A nanobody against a TfoX C-terminal domain

The surface this nanobody covers is formed by helices and adjoining loop residues, with nonpolar side chains lying beside charged ones. It belongs to a TfoX C-terminal domain-containing protein from Betaproteobacteria, of which the sequence here may be a single domain.

Target: MTTTTTNTTTTPTPIERTPNIGPTLASELRGVGIDSLEALMRVGFWDAWLQLRRVNPERDGVPACLALAGAVAGVRWNHLPPRVRADIRQRVKAART

Starting nanobody: EVQLQASGGGLVQAGGSLRLSCAASGSIFSIFGMAWYRQSPGKERELVAKSTSGGTTYADSVKGRFTISNDAAKNTVDLQMNSLKPEDTAVYYCNAEGYYLILGVLREEDVWGQGTQVTVSS

Computed backbone of the complex, before any changes:
Amino acid sequence: MTTTTTNTTTTPTPIERTPNIGPTLASELRGVGIDSLEALMRVGFWDAWLQLRRVNPERDGVPACLALAGAVAGVRWNHLPPRVRADIRQRVKAART
Amino acid sequence: EVQLQASGGGLVQAGGSLRLSCAASGSIFSIFGMAWYRQSPGKERELVAKSTSGGTTYADSVKGRFTISNDAAKNTVDLQMNSLKPEDTAVYYCNAEGYYLILGVLREEDVWGQGTQVTVSS
Repeated sequence: MTTTTTNTTTTPTPIERTPNIGPTLASELRGVGIDSLEALMRVGFWDAWLQLRRVNPERDGVPACLALAGAVAGVRWNHLPPRVRADIRQRVKAART
Repeated sequence: EVQLQASGGGLVQAGGSLRLSCAASGSIFSIFGMAWYRQSPGKERELVAKSTSGGTTYADSVKGRFTISNDAAKNTVDLQMNSLKPEDTAVYYCNAEGYYLILGVLREEDVWGQGTQVTVSS
């Protein structure tokens, strides 16, 4: 009956066009199969960061993890609540061991 | 949508042990504290144990018998309950305080799990 397709044909936001996500991070995310903001939101920022770190153990992670969190939350990373930013720093530090 | 799933309740003899487990899932950004509460018939819900970055807190009635532990990587919190007494009989609820993505908005919330019944028989 109704054939309006704009809502059902929405194209995922390519990860390269996702705010907070620069070209290097976008390339790394594609390397682990995350090619869009919608995919990143399904995986979650922490699990996405863990996947990146598993593939590249040299990945120094606080800025990247904050960028992923900001992208998922739809805000610039520096507008994430201070407690969230502090928690991310702590979790990344703990994960380096 | 954020959900807390609690498990591990049941019937046990006095002096026995149970381990409760609670897992948080969904669009979780940060969890700052996870806790177990309980509610006995005719009483208000009371804190049993809480784990935060600042340490752990136990109700006086369970100190030395119960141990709270968490796995931040899996967003789980467990309550090991030893030397159980009939007075420990209650519905046990887990709780997580944190930031969650709810309907596209990052919000600070206290999220509660479904209760799990613990019954300690004499």

All structures and binding effects described here are computed, not measured. Numbering runs sequentially along each chain and follows no antibody scheme. Each mutant is made from, and compared with, the best nanobody so far, called the parent sequence.

We begin with F32M/V105I. Phe32, in the binder's CDR1 loop, rests against target Arg83, while Val105 in CDR3 has no lasting contact. Predicted affinity turns out about unchanged, so the parent sequence stays. Met32 reaches target Arg83 and Asp87, and binder Glu97 gains a salt bridge to Arg83. However, binder Phe29 loses its backbone hydrogen bond to target Arg91, and binder Ser30 its packing against Asp87. The gains and losses may cancel.

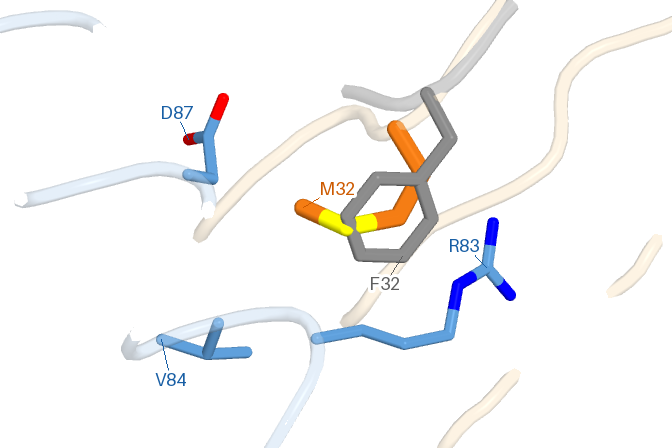
F32M beside target Arg83, Val84 and Asp87, with the old side chain gray, the new one orange and target residues blue. Only one of the repeated predictions is pictured each time, with dashes for its possible hydrogen bonds; the text counts only contacts that most of the models share.

In S30N/L106P, the original serine touches target Val84 and Asp87 and hydrogen-bonds to the latter, while the leucine lies against target Pro81. Predicted recognition of the target is far poorer. The mutant cannot be placed reliably, so its contacts are unknown. Asparagine may be too long for the serine's site, or proline may distort CDR3.

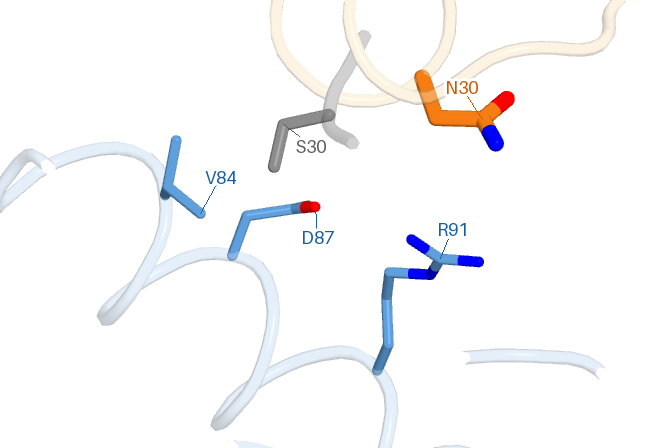
S30N overlaid on the parent pose, near target Val84, Asp87 and Arg91.

F29M/F32I replaces two CDR1 rings: Phe29, which lies against target Phe45, Ala69, Val72 and Ala73, and Phe32, beside target Arg83. The pair is roughly neutral for modelled binding and is not kept. Met29 trades target Val72 and the Arg91 hydrogen bond for Val84, Ile32 still meets Arg83, and binder Leu101 gains target Ala73. Other nonpolar side chains can apparently stand in for both rings.

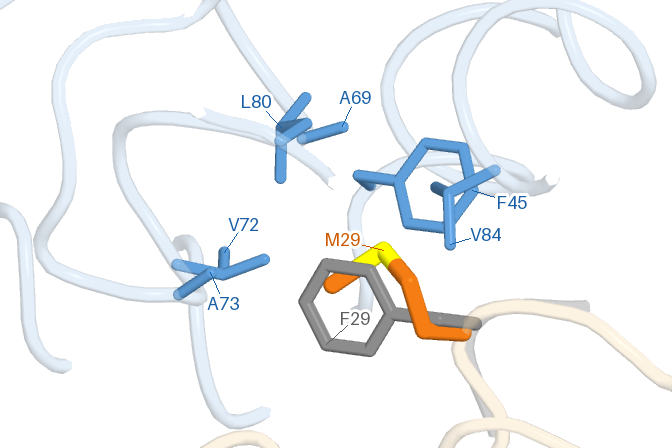
F29M among target Phe45, Ala69, Val72, Ala73 and Val84.

F32T/E108L alters two partners of target Arg83, the packing ring of Phe32 and the salt-bridging Glu108. It appears detrimental to predicted binding. Thr32 keeps the contact, but Leu108 only grazes the arginine. Binder Glu97 pairs with Arg83 and binder Leu106 reaches target Ala73, yet these seem not to repay the missing acid and the lost hydrogen bond from binder Phe29 to target Arg91.

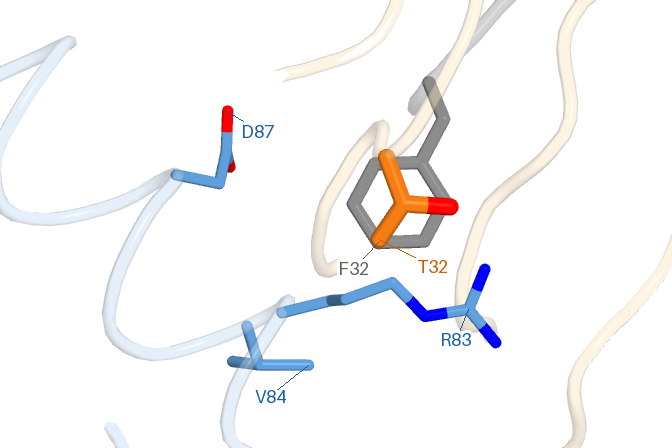
F32T beside target Arg83, Val84 and Asp87.

S30P/L101A changes the serine bonded to target Asp87 and a leucine that only brushes target Met41, Val72 and Ala73. Binding is expected to be far weaker than that of the parent sequence. No dependable pose emerges. Proline has neither a hydroxyl nor a backbone NH to donate a hydrogen bond, which may explain the drop, though the shortened leucine could contribute.

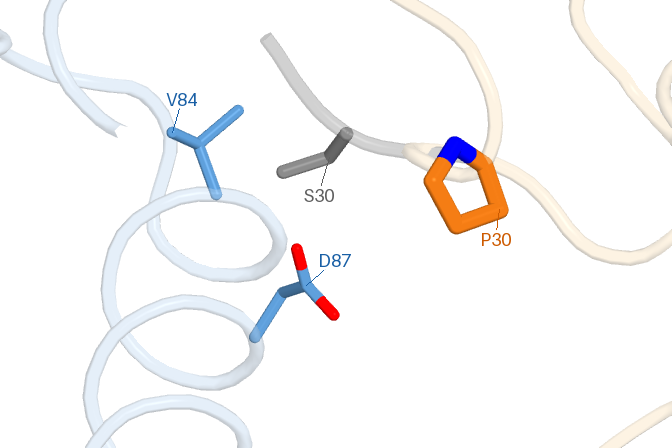
S30P overlaid on the parent pose, near target Val84 and Asp87.

F29I/R107Q replaces the ring on the target's nonpolar patch around Phe45, along with a CDR3 arginine that has no steady partner. Computed affinity turns out higher, and this mutant becomes the parent sequence. Ile29 keeps only Phe45, Gln107 remains free, and binder Ser30 loses target Val84. Meanwhile, binder Leu101 settles onto target Val72 and Ala73, and binder Glu97 pairs with target Arg83. The smaller residue 29 may let CDR3 sit closer, or removing a positive charge may ease the approach to Arg83.

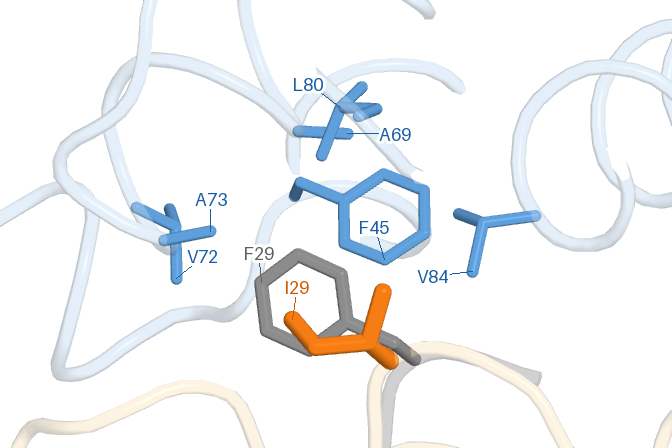
F29I among target Phe45, Ala69, Val72 and Ala73.

S30N/L101V alters the serine at target Asp87 and the leucine now resting on target Val72 and Ala73. Modelled recognition is much poorer, with no trustworthy pose. Both mutants containing Asn30 have fared badly, which casts suspicion on it, although valine may also be too short to reach the patch.

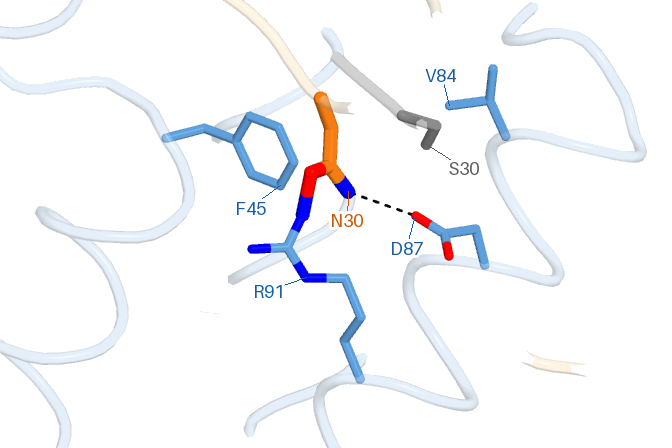
S30N near target Phe45, Val84, Asp87 and Arg91.

In F32Y/Y99L, the original Phe32 touches target Arg83, Val84 and Asp87, and Tyr99 covers target Pro81 and Val84. The pair is strongly unfavorable for predicted binding, and the binder's placement becomes uncertain. Aromatic rings stack well on proline, so leucine may be a poor replacement. The added hydroxyl at 32 could also crowd the interface.

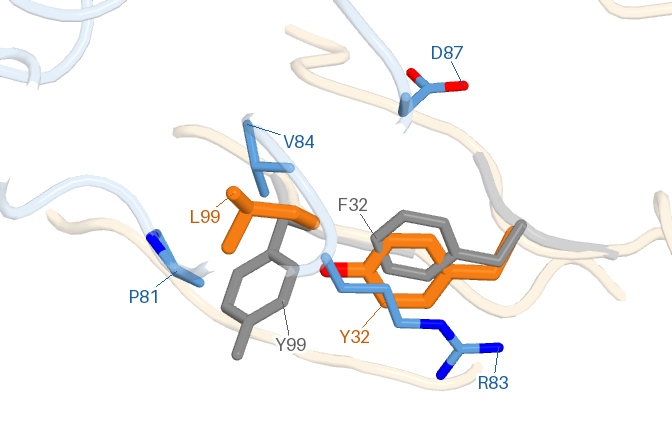
F32Y/Y99L overlaid on the parent pose, with target Pro81, Arg83, Val84 and Asp87.

S30G/Y99R changes the binder's partners for target Asp87 and for target Pro81 and Val84. It appears highly detrimental to computed binding, leaving no reliable contacts to inspect. Glycine removes the hydroxyl and loosens the backbone, while arginine would bring positive charge near target Arg83. Either could be responsible.

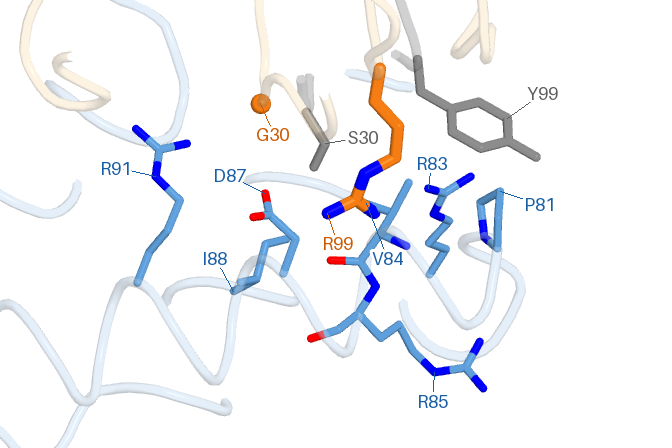
S30G/Y99R overlaid on the parent pose, with target Pro81, Arg83, Val84 and Asp87.

S30L/I31P replaces the serine bonded to target Asp87 and its neighbor, which only skims that aspartate. Predicted binding falls far below that of the parent sequence, and no pose is convincing. A leucine side chain cannot hydrogen-bond to a carboxylate, and proline may reshape CDR1.

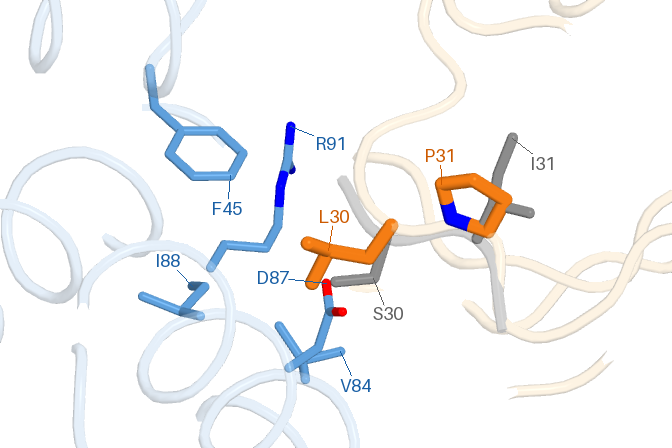
S30L/I31P overlaid on the parent pose, near target Val84, Asp87 and Arg91.

F32E/L101W exchanges the ring on target Arg83, Val84 and Asp87 and the leucine on target Val72 and Ala73. Modelled affinity turns out much lower, without a settled pose. Glutamate might seem a match for Arg83, but Asp87 could repel it, and tryptophan may be too bulky against the target helix.

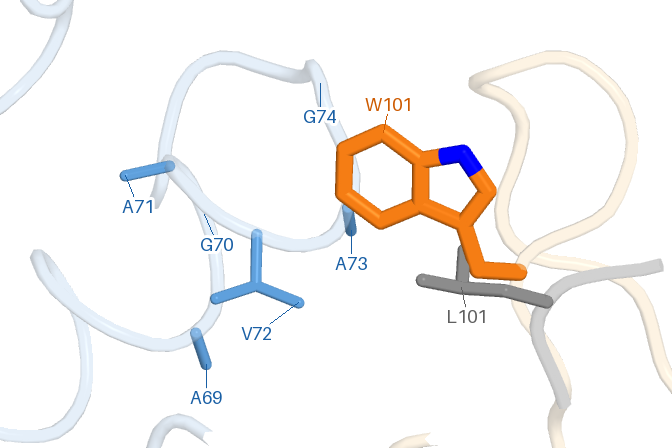
L101W overlaid on the parent pose, along target Ala69 to Gly74.

In I29G/Y99V, the original residues contact target Phe45 and target Pro81 and Val84, respectively. Predicted recognition is far poorer, and the complex is ill defined. Both substitutions shrink side chains that cover nonpolar surface, so lost packing is a plausible cause.

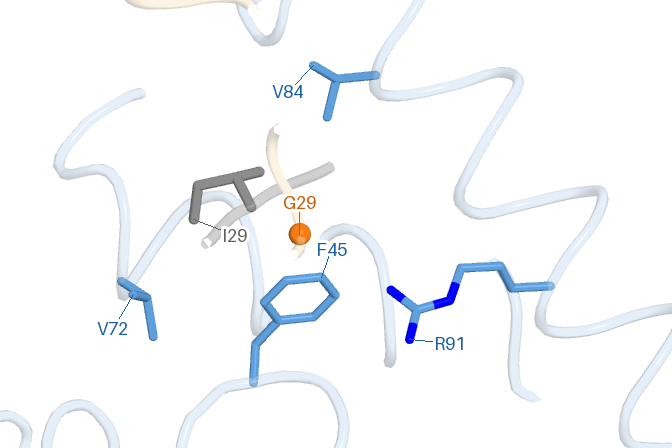
I29G overlaid on the parent pose, near target Phe45, Val72 and Val84.

I29Q/Y99I revisits the same partners of target Phe45, Pro81 and Val84. It is very unfavorable for computed binding, again with no secure placement. Glutamine puts a polar amide on a nonpolar patch, and isoleucine lacks tyrosine's flat face. Every Tyr99 replacement has accompanied a large drop, though never as a lone substitution.

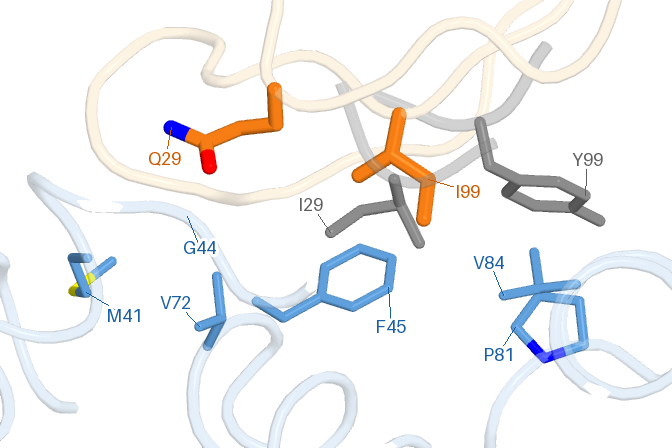
I29Q/Y99I with target Phe45, Val72, Pro81 and Val84.

S30R/F32M alters two binder residues touching target Asp87, with Phe32 also meeting target Arg83 and Val84. It appears severely detrimental to modelled binding and yields no credible pose. Since Met32 was tolerated earlier, the likelier cause is Arg30, whose bulk may outweigh any attraction to the aspartate.

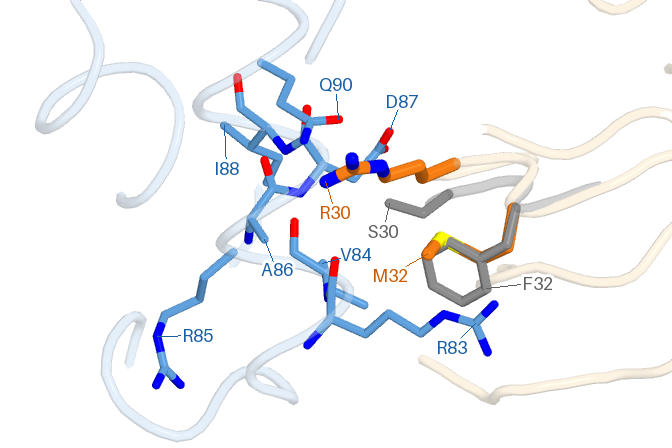
S30R/F32M overlaid on the parent pose, near target Arg83, Val84 and Asp87.

I29F/F32D restores the starting residue beside target Phe45 and replaces the ring on target Arg83, Val84 and Asp87. Binding is expected to be far weaker than that of the parent sequence, and the pose is unresolved. Phe29 was compatible with the starting complex, so suspicion falls mainly on placing an acid near Asp87.

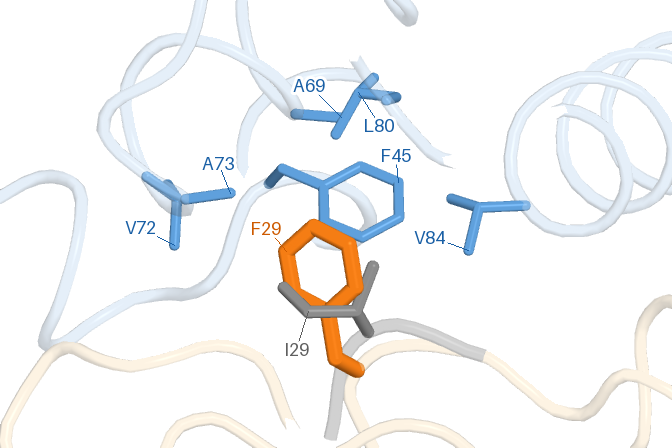
I29F among target Phe45, Ala69, Val72 and Ala73.

L106F/E109S changes the CDR3 leucine on target Pro81 and a glutamate with no lasting contact. Predicted affinity turns out higher, and both substitutions enter the parent sequence. Phe106 takes over target Val72 and Ala73 from binder Leu101, Ser109 stays free, and binder Glu108 loses its salt bridge to target Arg83. The larger ring may cover the nonpolar patch better, but the contacts alone do not explain the gain.

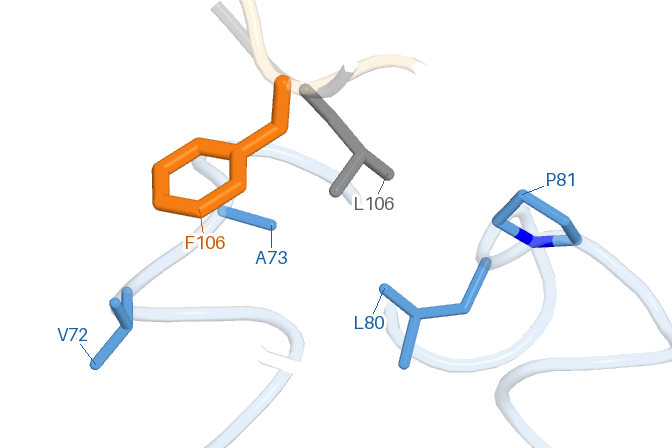
L106F with target Val72, Ala73, Leu80 and Pro81.

F32M/L103G replaces Phe32, now against target Arg83 and Val84, and a CDR3 leucine without a steady partner. Modelled recognition is better, making this the parent sequence. Met32 lies along target Arg83 and Asp87, while binder Phe106 leaves target Val72 and gains Leu80 and Pro81. Met32 brought no gain in earlier pairings, so it may help only in this setting, or Gly103 may be letting CDR3 settle differently.

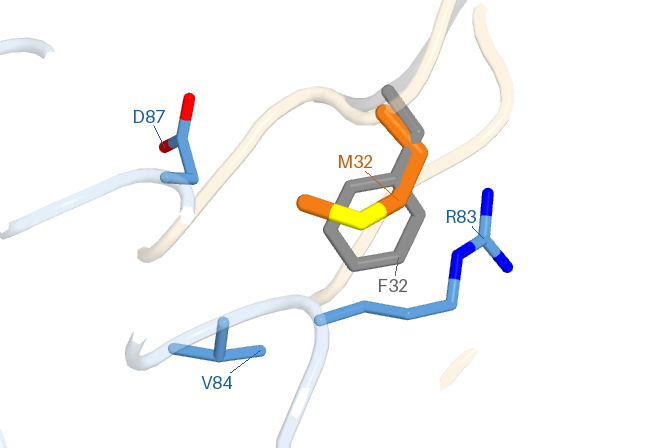
F32M beside target Arg83, Val84 and Asp87.

I31N/F106R changes an isoleucine that grazes target Asp87 and the ring on target Ala73, Leu80 and Pro81. The pair is strongly unfavorable for predicted binding, with no dependable pose. Placing a charge on that nonpolar surface is probably costly, although Asn31 may also disturb CDR1.

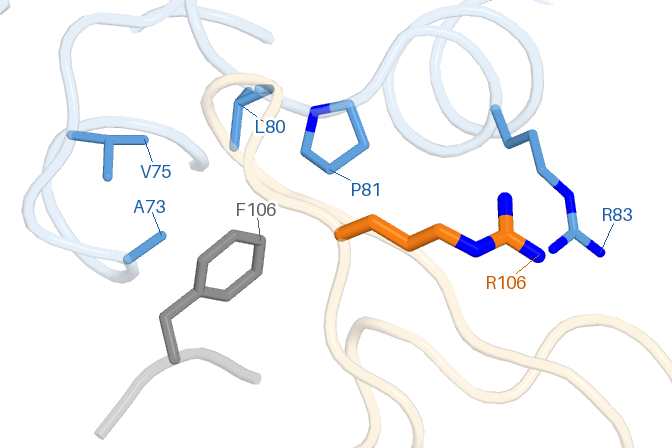
F106R overlaid on the parent pose, near target Ala73, Leu80, Pro81 and Arg83.

The best design overall carries F29I/F32M/L103G/L106F/R107Q/E109S. Its predicted binding is far better than that of the starting nanobody, and its interface is modelled with moderate confidence.

Final nanobody: EVQLQASGGGLVQAGGSLRLSCAASGSIISIMGMAWYRQSPGKERELVAKSTSGGTTYADSVKGRFTISNDAAKNTVDLQMNSLKPEDTAVYYCNAEGYYLIGGVFQESDVWGQGTQVTVSS

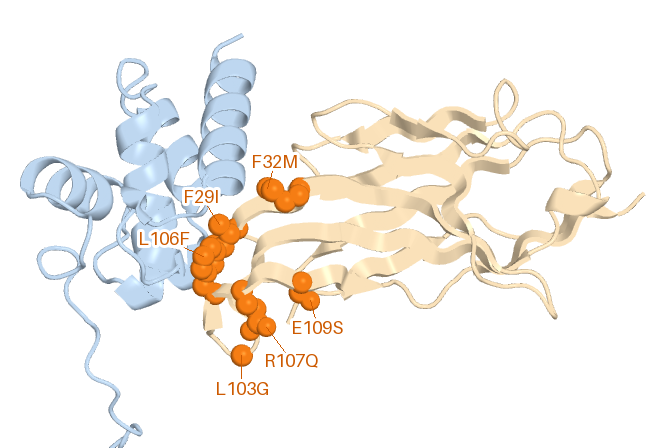
The final complex, with the target pale blue, the binder pale orange and side chains that differ from the start as orange spheres.

Because substitutions came in pairs, the preferences at single positions are inferences. The predictions favor a binder that covers the target's nonpolar surface with nonpolar side chains: Ile29 on target Phe45 and Val72, Leu101 on target Val72, an aromatic Tyr99 on target Pro81 and Val84, and Phe106 on target Ala73, Leu80 and Pro81. At the charged edge, they favor a small hydrogen-bonding Ser30 for target Asp87, an uncharged residue such as Met32 along target Arg83 and Asp87, and the binder acids Glu97 and Glu108, both paired with Arg83 in the final model. They disfavor replacing binder Ser30 or Tyr99, and they argue against glycine or glutamine at 29, an acid at 32, a change of size at 101, arginine or proline at 106, and removing the acid at 108.